Client: Which surface of the target does this minibinder cover?

Consultant: It covers a patch of a bacterial lysozyme where two helical stretches and the loop between them present arginines, histidines and a few nonpolar side chains. All the structures and binding changes discussed here are predictions, not measurements.

Client: Here is the target: MKASNQLIVKIKEFEGLRLRAYRDSGGKPTIGYGHTLGVKMGQRITERQAEEMLEQDLWVAGRFPNTMKAIDTQGKYDAVVSFIFNLGVGNFKRSTLYRRILHHAPDRLIQAEFRRWVHSGGKVLPGLVKRREWEARRWVE

And the 63-residue starting binder: MYSFDELFDEYMDAMDSGDRRAMRYKRREAERFLRAHPDDDDPDGDAANVRQIIDKIDAALAR

In silico complex, binder last:
């Protein structure tokens, strides 16, 4: 499966577009739609380059979900890819979310786990709450 | 055991450990849950999900 147009629109909304490198809340050099790999302060890109980075980053985030038999709908794929795009495949593989998906938990338990991942630096972030809620609803669409 | 959510989490632990005694114990706990909820006939409800847990444990123990 590939990222749906709905997911692409939502990632762009959540990340915003920056054509000049900036530091995110954790101090990490970031550019485009949340791209961090190899970014240096002072870097500039075009909107087309930002789109190409986003496409590549979504392809990378989709690698693991595409190996999972339990990810059998576009909604489930999009929800997990959005989670991995934001939090990393390492965090996903260590999560109760992944374990519940792997063991075919009822959707309400999987949705509850999406909704739990809302902290950064010990604080609940409203932006993460919005992302997790969209992912939880997308899971069952 | 008091809730489906707790039973499910412990079921995952038993299955992930590969410990066949833990699996058999959880199977008995799952059966106890069903006996405590004899009127739960919701096909999407907790008892239906517990029956699936038992089936998964039995499949793992048969290997």
């Amino acid at each position: 499966m590939k990222a749906s147009n709905q997911l692409i629109v939502k990632i762009k909304e959540f990340e915003g577009l920056r054509l000049r490198a900036y530091r995110d809340s954790g101090g990490k050099p970031t550019i485009g739609y949340g791209h961090t790999l190899g970014v240096k302060m002072g870097q500039r890109i075009t909107e087309r380059q930002a789109e190409e980075m986003l496409e590549q980053d979504l392809w990378v985030a989709g690698r693991f979900p595409n190996t999972m038999k339990a990810i059998d709908t576009q909604g489930k794929y999009d929800a997990v890819v959005s989670f991995i795009f934001n939090l990393g495949v390492g965090n996903f593989k260590r999560s109760t979310l992944y374990r519940r998906i792997l063991h075919h938990a009822p959707d309400r338990l999987i949705q509850a786990e999406f909704r739990r991942w809302v902290h950064s630096g010990g604080k609940v972030l409203p932006g993460l709450v919005k992302r997790r809620e969209w992912e939880a609803r997308r899971w069952v669409e | 055991m008091y809730s489906f959510d707790e039973l499910f989490d412990e079921y995952m632990d038993a299955m992930d450990s590969g410990d066949r005694r833990a699996m058999r114990y959880k199977r008995r706990e799952a059966e106890r849950f069903l006996r405590a909820h004899p009127d739960d006939d919701d096909p999407d409800g907790d008892a239906a999900n517990v029956r699936q847990i038992i089936d998964k444990i039995d499949a793992a123990l048969a290997r």

How do they meet?

Consultant: Mostly through binder helix 1. Its Phe4, Phe8 and Met12 lie against the target, while Asp5, Asp9, Asp13 and Asp16 pair with target arginines. Helix 3 adds Asp46 and Asn49. Each mutant is compared with the parent, meaning the best design so far.

Client: What about D16E with K56R? Binder Asp16 forms a salt bridge with target Arg99 and a hydrogen bond to His103. Lys56, in helix 3, grazes target His104.

Consultant: The pair is predicted to be advantageous and becomes the parent. Glu16 keeps both bonds and also rests against target His103, while Arg56 settles against His104. The longer side chains probably reach better, though neither can be credited alone.

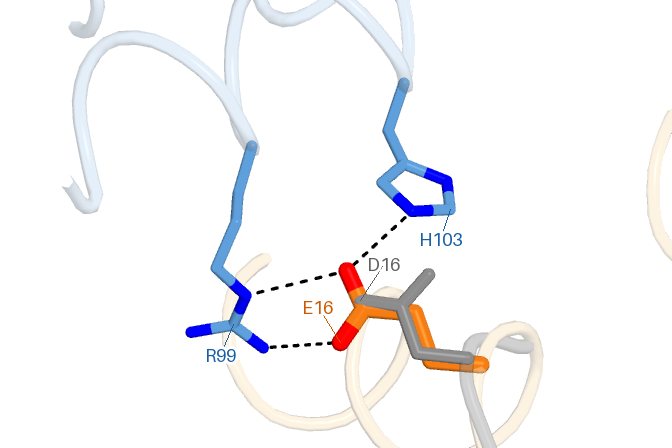
D16E beside target Arg99 and His103, with the old side chain gray, the new one orange and target residues blue. Dashes in these pictures mark polar contacts in a single prediction; only those that persist from model to model count as bonds in the text.

Client: And E16D with K26F? Glu16 engages target Arg99 and His103, whereas Lys26, in helix 2, has no lasting contact with the target.

Consultant: The predicted effect is strongly negative, so the parent stays. Asp16 retains those interactions, and binder Met15 and Arg56 gain contacts with target His103, but Phe4 and Asp5 lose target Leu109. The shorter acid or the new aromatic ring may shift how the binder sits.

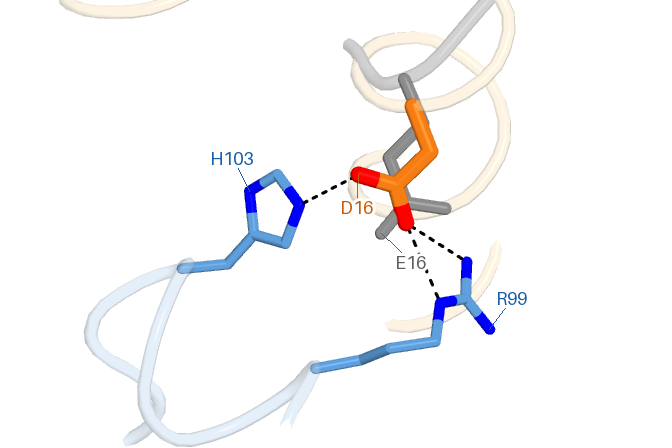
E16D with target Arg99 and His103.

Client: How do F4R and Y11R fare? In helix 1, Phe4 lies against target Pro106 and Leu109, and Tyr11 just brushes His103.

Consultant: They are expected to hurt badly and are dropped. No reliable bound arrangement emerges, so there are no new contacts to read. Arginine plausibly suits neither a nonpolar patch nor its positively charged surroundings, but either mutation could be responsible.

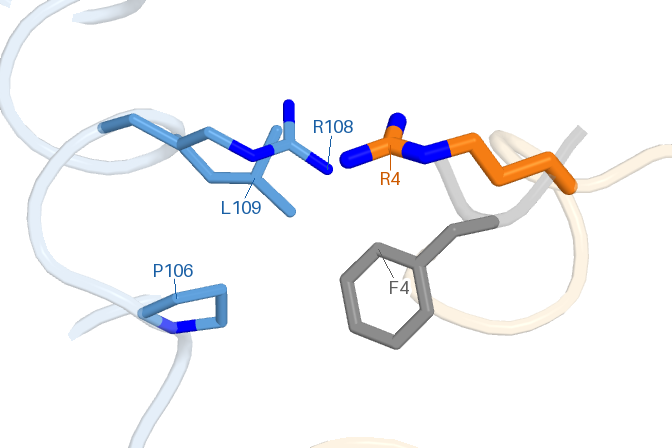
F4R laid onto the parent's pose, near target Pro106, Arg108 and Leu109.

Client: What of E31R, P38A and N49H together? Asn49 touches target Pro106; Glu31 in helix 2 and Pro38 in a binder loop are outside the interface.

Consultant: They are predicted to be tolerated, without gain, so the parent is unchanged. His49 touches target Pro106 as asparagine does, and the other two remain out of contact, which may be why little changes.

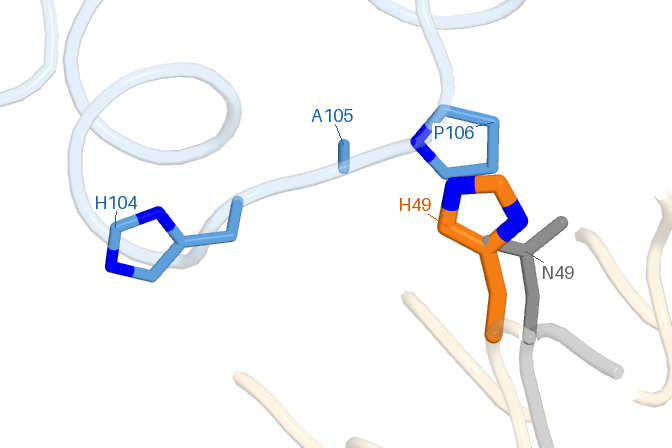
N49H with target His104, Ala105 and Pro106.

Client: And P38A alone, at that loop position off the interface?

Consultant: The predicted effect is neutral, and it is not kept. Ala38 makes no target contact either, and the loop apparently does not need proline's rigidity.

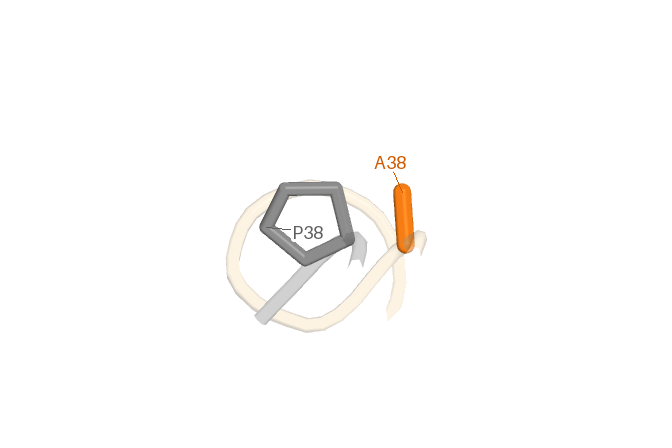
P38A, with no target residue close enough to draw.

Client: Suppose N49H comes with V50A and Q52R. Of these helix 3 residues, only Asn49 meets the target, at Pro106.

Consultant: This mutant is expected to help, and all three mutations carry forward. His49 stays on target Pro106, while Ala50 and Arg52 form no stable target contacts. Binder Phe8 gains packing against Pro106, and Phe4 loses Leu109. The helices may settle differently, but no single mutation is isolated as the cause.

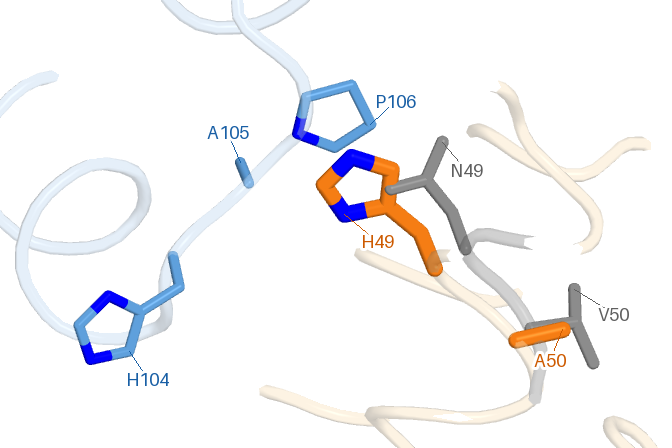
N49H and V50A near target His104, Ala105 and Pro106.

Client: What about K26A with A62R? Neither Lys26 nor Ala62, near the end of helix 3, engages the target.

Consultant: The combination is predicted to be damaging and is set aside. Neither new residue reaches the target, and binder Phe4 even regains target Leu109, so the contacts do not explain the loss.

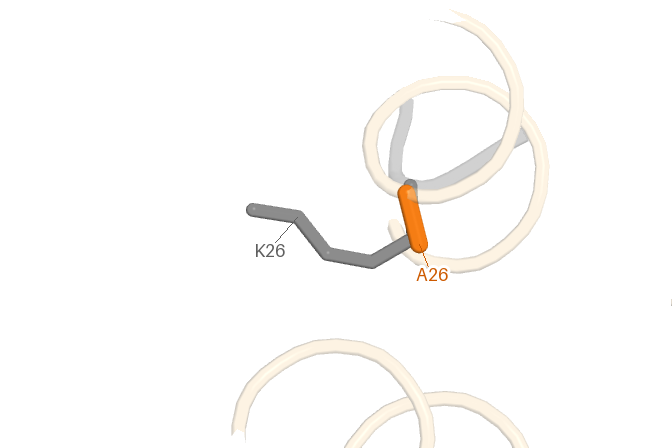
K26A, with no target residue in drawing range.

Client: And D9M with R56K? Asp9 forms a salt bridge with target Arg100, and Arg56 leans on target His104.

Consultant: The predicted effect is negative, so the parent stands. Met9 only skims target Thr96, Arg99 and Arg100, and Lys56 loses its hold on His104. Giving up a charge pair and arginine's broad packing surface could both contribute.

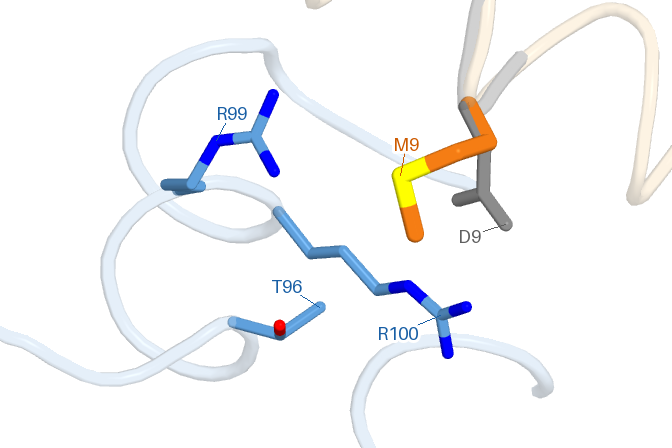
D9M with target Thr96, Arg99 and Arg100.

Client: What does A62R do by itself, given that Ala62 is clear of the target?

Consultant: It is predicted to be tolerated, with no benefit, and is not adopted. Arg62 also stays clear. That points to K26A as the likely liability when the two are paired.

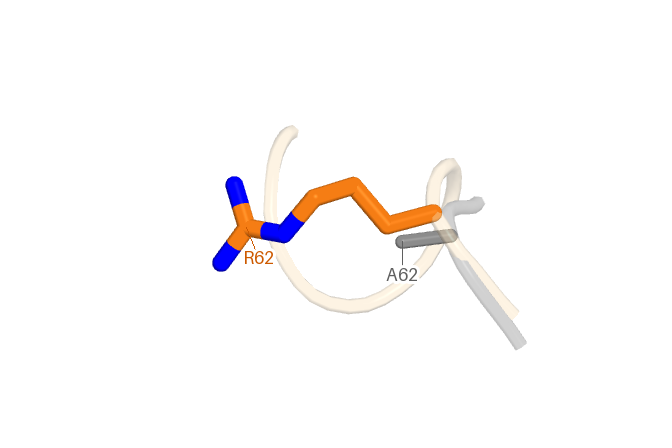
A62R, with no target residue near enough to show.

Client: What happens with M12L and D46P? Met12, in helix 1, nestles against target Arg99, Arg100 and His103, and Asp46, in helix 3, forms a salt bridge with target Arg108.

Consultant: They are expected to hurt greatly, and the parent is retained. The binder's position on the target becomes too uncertain to assign contacts. Branched leucine may fit less well than flexible methionine, while proline removes a charge and could distort the helix. Either might be to blame.

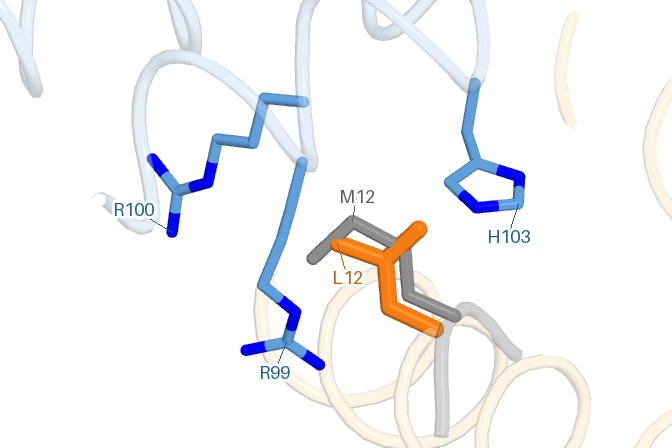
M12L with target Arg99, Arg100 and His103.

Client: How about A47V? Ala47 sits in helix 3 with no regular target contact.

Consultant: It is predicted to be advantageous and joins the parent. Val47 does not engage the target itself, but binder Asp44, in the preceding loop, now rests on target Pro106 and hydrogen-bonds to the backbone of Asp107, despite nearing that residue's like charge. The bulkier valine may nudge the loop into place.

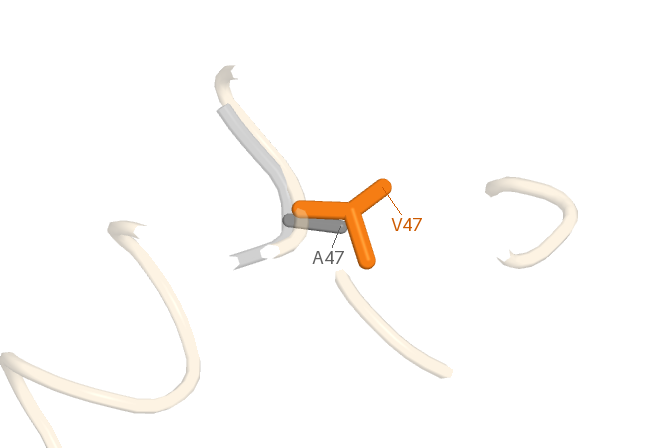
A47V, with no target residue close enough to appear.

Client: And K26A with E31R? Both Lys26 and Glu31 are helix 2 residues off the interface.

Consultant: Together they are expected to hurt, and neither is kept. The replacements stay off the target, while binder Phe4 regains target Leu109. Mutants with alanine or phenylalanine in place of Lys26 all fare worse, suggesting a role within the binder that target contacts do not reveal.

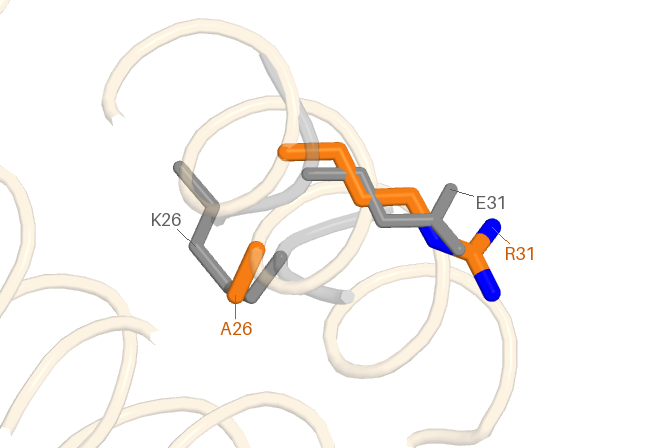
K26A and E31R, with no target residue in drawing range.

Client: What about only E31R, where Glu31 has no target partner?

Consultant: No real change is predicted, so the parent remains. Arg31 finds no partner either. By inference, K26A again accounts for the pair's loss.

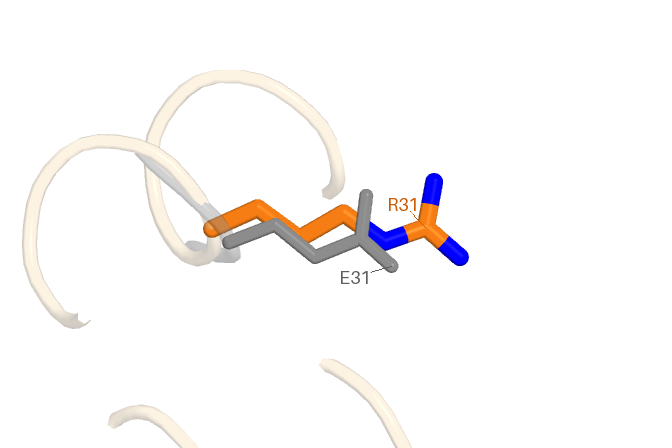
E31R, with no target residue near enough to draw.

Client: Consider F4I, Y11F and D44S. Phe4 touches target Pro106, Tyr11 grazes target His103, and Asp44 meets target Pro106 and Asp107, with that backbone hydrogen bond.

Consultant: This mutant is predicted to be severely damaging and is discarded. It cannot be placed on the target with confidence. Losing an aromatic ring, a hydroxyl or the loop's hydrogen bond could each matter, and their effects cannot be separated.

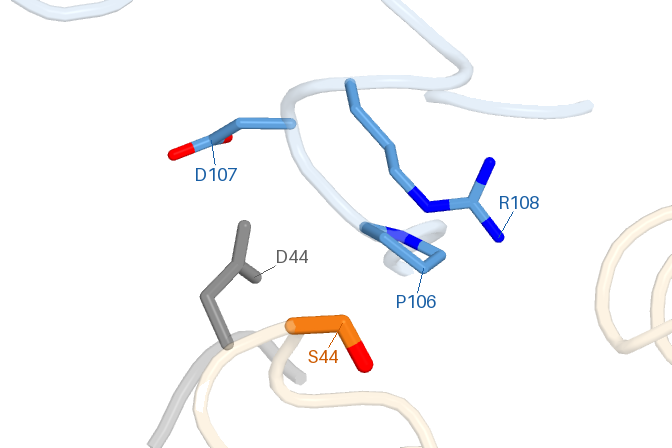
D44S laid onto the parent's pose, near target Pro106, Asp107 and Arg108.

Client: And S3T? Ser3 lies in the loop before helix 1, out of contact with the target.

Consultant: It is predicted to be tolerated but no better, so serine stays. Thr3 adds no contact, and its similar hydroxyl side chain probably serves the same purpose.

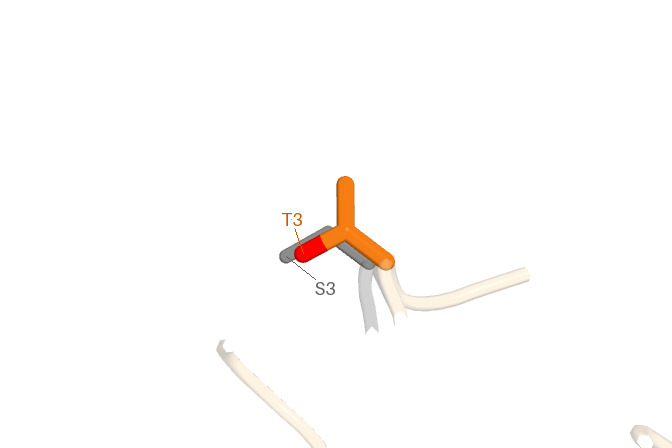
S3T, with no target residue close enough to show.

Client: What about E10I with E31R and A62R? Glu10 is in helix 1 and, like Glu31 and Ala62, has no persistent target contact.

Consultant: The predicted effect is sharply negative, so none is kept. The new side chains stay off the target. Binder Phe8 picks up target His104, but Asp44 loses its packing against target Pro106 and Asp107, along with its backbone hydrogen bond. Since E31R and A62R are each tolerated alone, E10I is the likely cause.

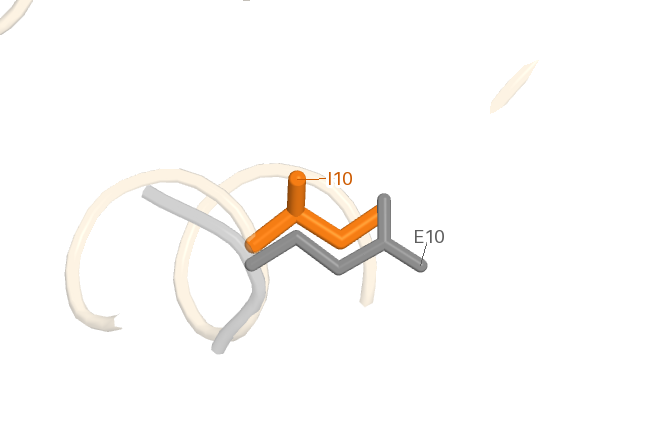
E10I, with no target residue in drawing range.

Client: And S3T, E10I and A62R, where all three original residues lie outside the interface?

Consultant: This set is expected to hurt severely too, leaving the parent in place. Again the replacements miss the target, binder Phe8 gains target His104, and Asp44 lets go of target Pro106 and the Asp107 backbone. That strengthens the case against E10I. Binder Glu10 may help hold the helices in position, though target contacts cannot show this.

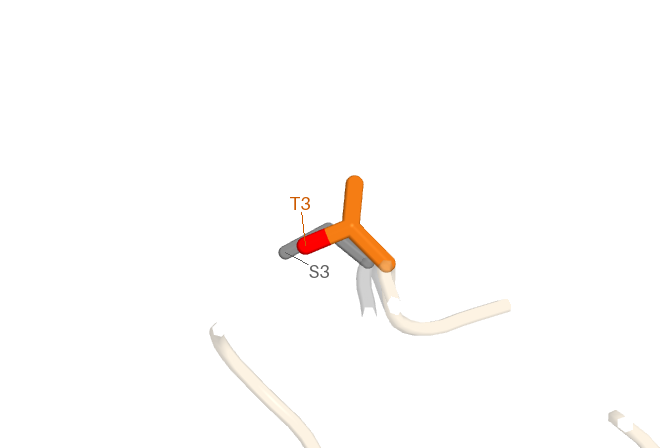
S3T, with no target residue near enough to appear.

Client: How do F8L, Y11R and E16R fare? In helix 1, Phe8 lies against target His103, Ala105, Pro106 and Leu109, Tyr11 brushes His103, and Glu16 bonds to Arg99 and His103.

Consultant: They are predicted to be highly damaging and are not adopted. No dependable model of the complex emerges. Leucine may underfill the space the ring occupies, and Arg16 would face a like charge in target Arg99, with Arg11 adding more positive charge nearby. None can be singled out.

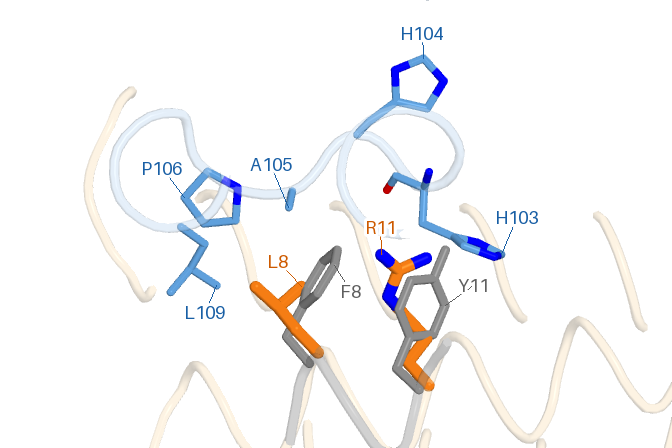
F8L and Y11R laid onto the parent's pose, near target His103, His104, Ala105, Pro106 and Leu109.

Client: Which design comes out best overall?

Consultant: The one carrying D16E, A47V, N49H, V50A, Q52R and K56R: MYSFDELFDEYMDAMESGDRRAMRYKRREAERFLRAHPDDDDPDGDVAHARRIIDRIDAALAR

It is predicted to be far better than the starting binder, with a confidently modelled interface in which binder His49 also hydrogen-bonds to the backbone of target His104.

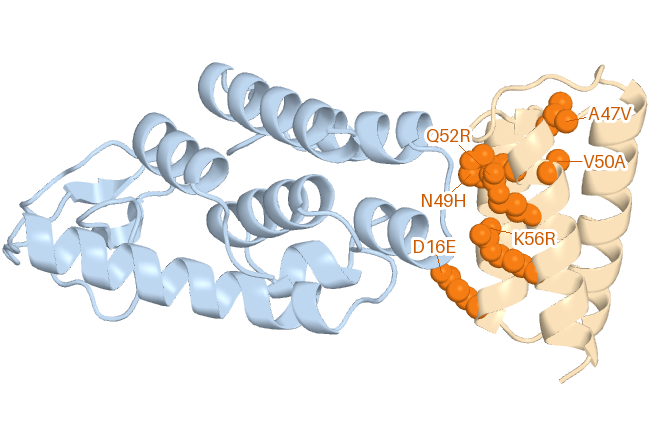
The whole final complex, with the target pale blue, the binder pale orange and the side chains that differ from the start as orange spheres.

Client: So what does this target want from a binder?

Consultant: The predictions favor a nonpolar center bordered by acids. Binder Phe4 and Phe8 present aromatic rings to the area around target Pro106, and flexible Met12 lies across target Arg99, Arg100 and His103. Around them, binder Asp5 and Asp46 pair with target Arg108, Asp9 with Arg100, and Asp13 and Glu16 with Arg99. Binder His49 and Arg56 cover the target loop at Pro106 and His104. Valine at binder position 47, the only mutation predicted to help on its own, seems to work by bringing Asp44 to the backbone of target Asp107.

The predictions argue against shrinking those rings, removing the acids or putting arginine on the contact face of helix 1, although that evidence comes from combined mutations. They also favor keeping binder Glu10 and Lys26, which appear to matter without holding the target directly, whereas the substitutions at positions 3, 31, 38 and 62 make little difference on their own.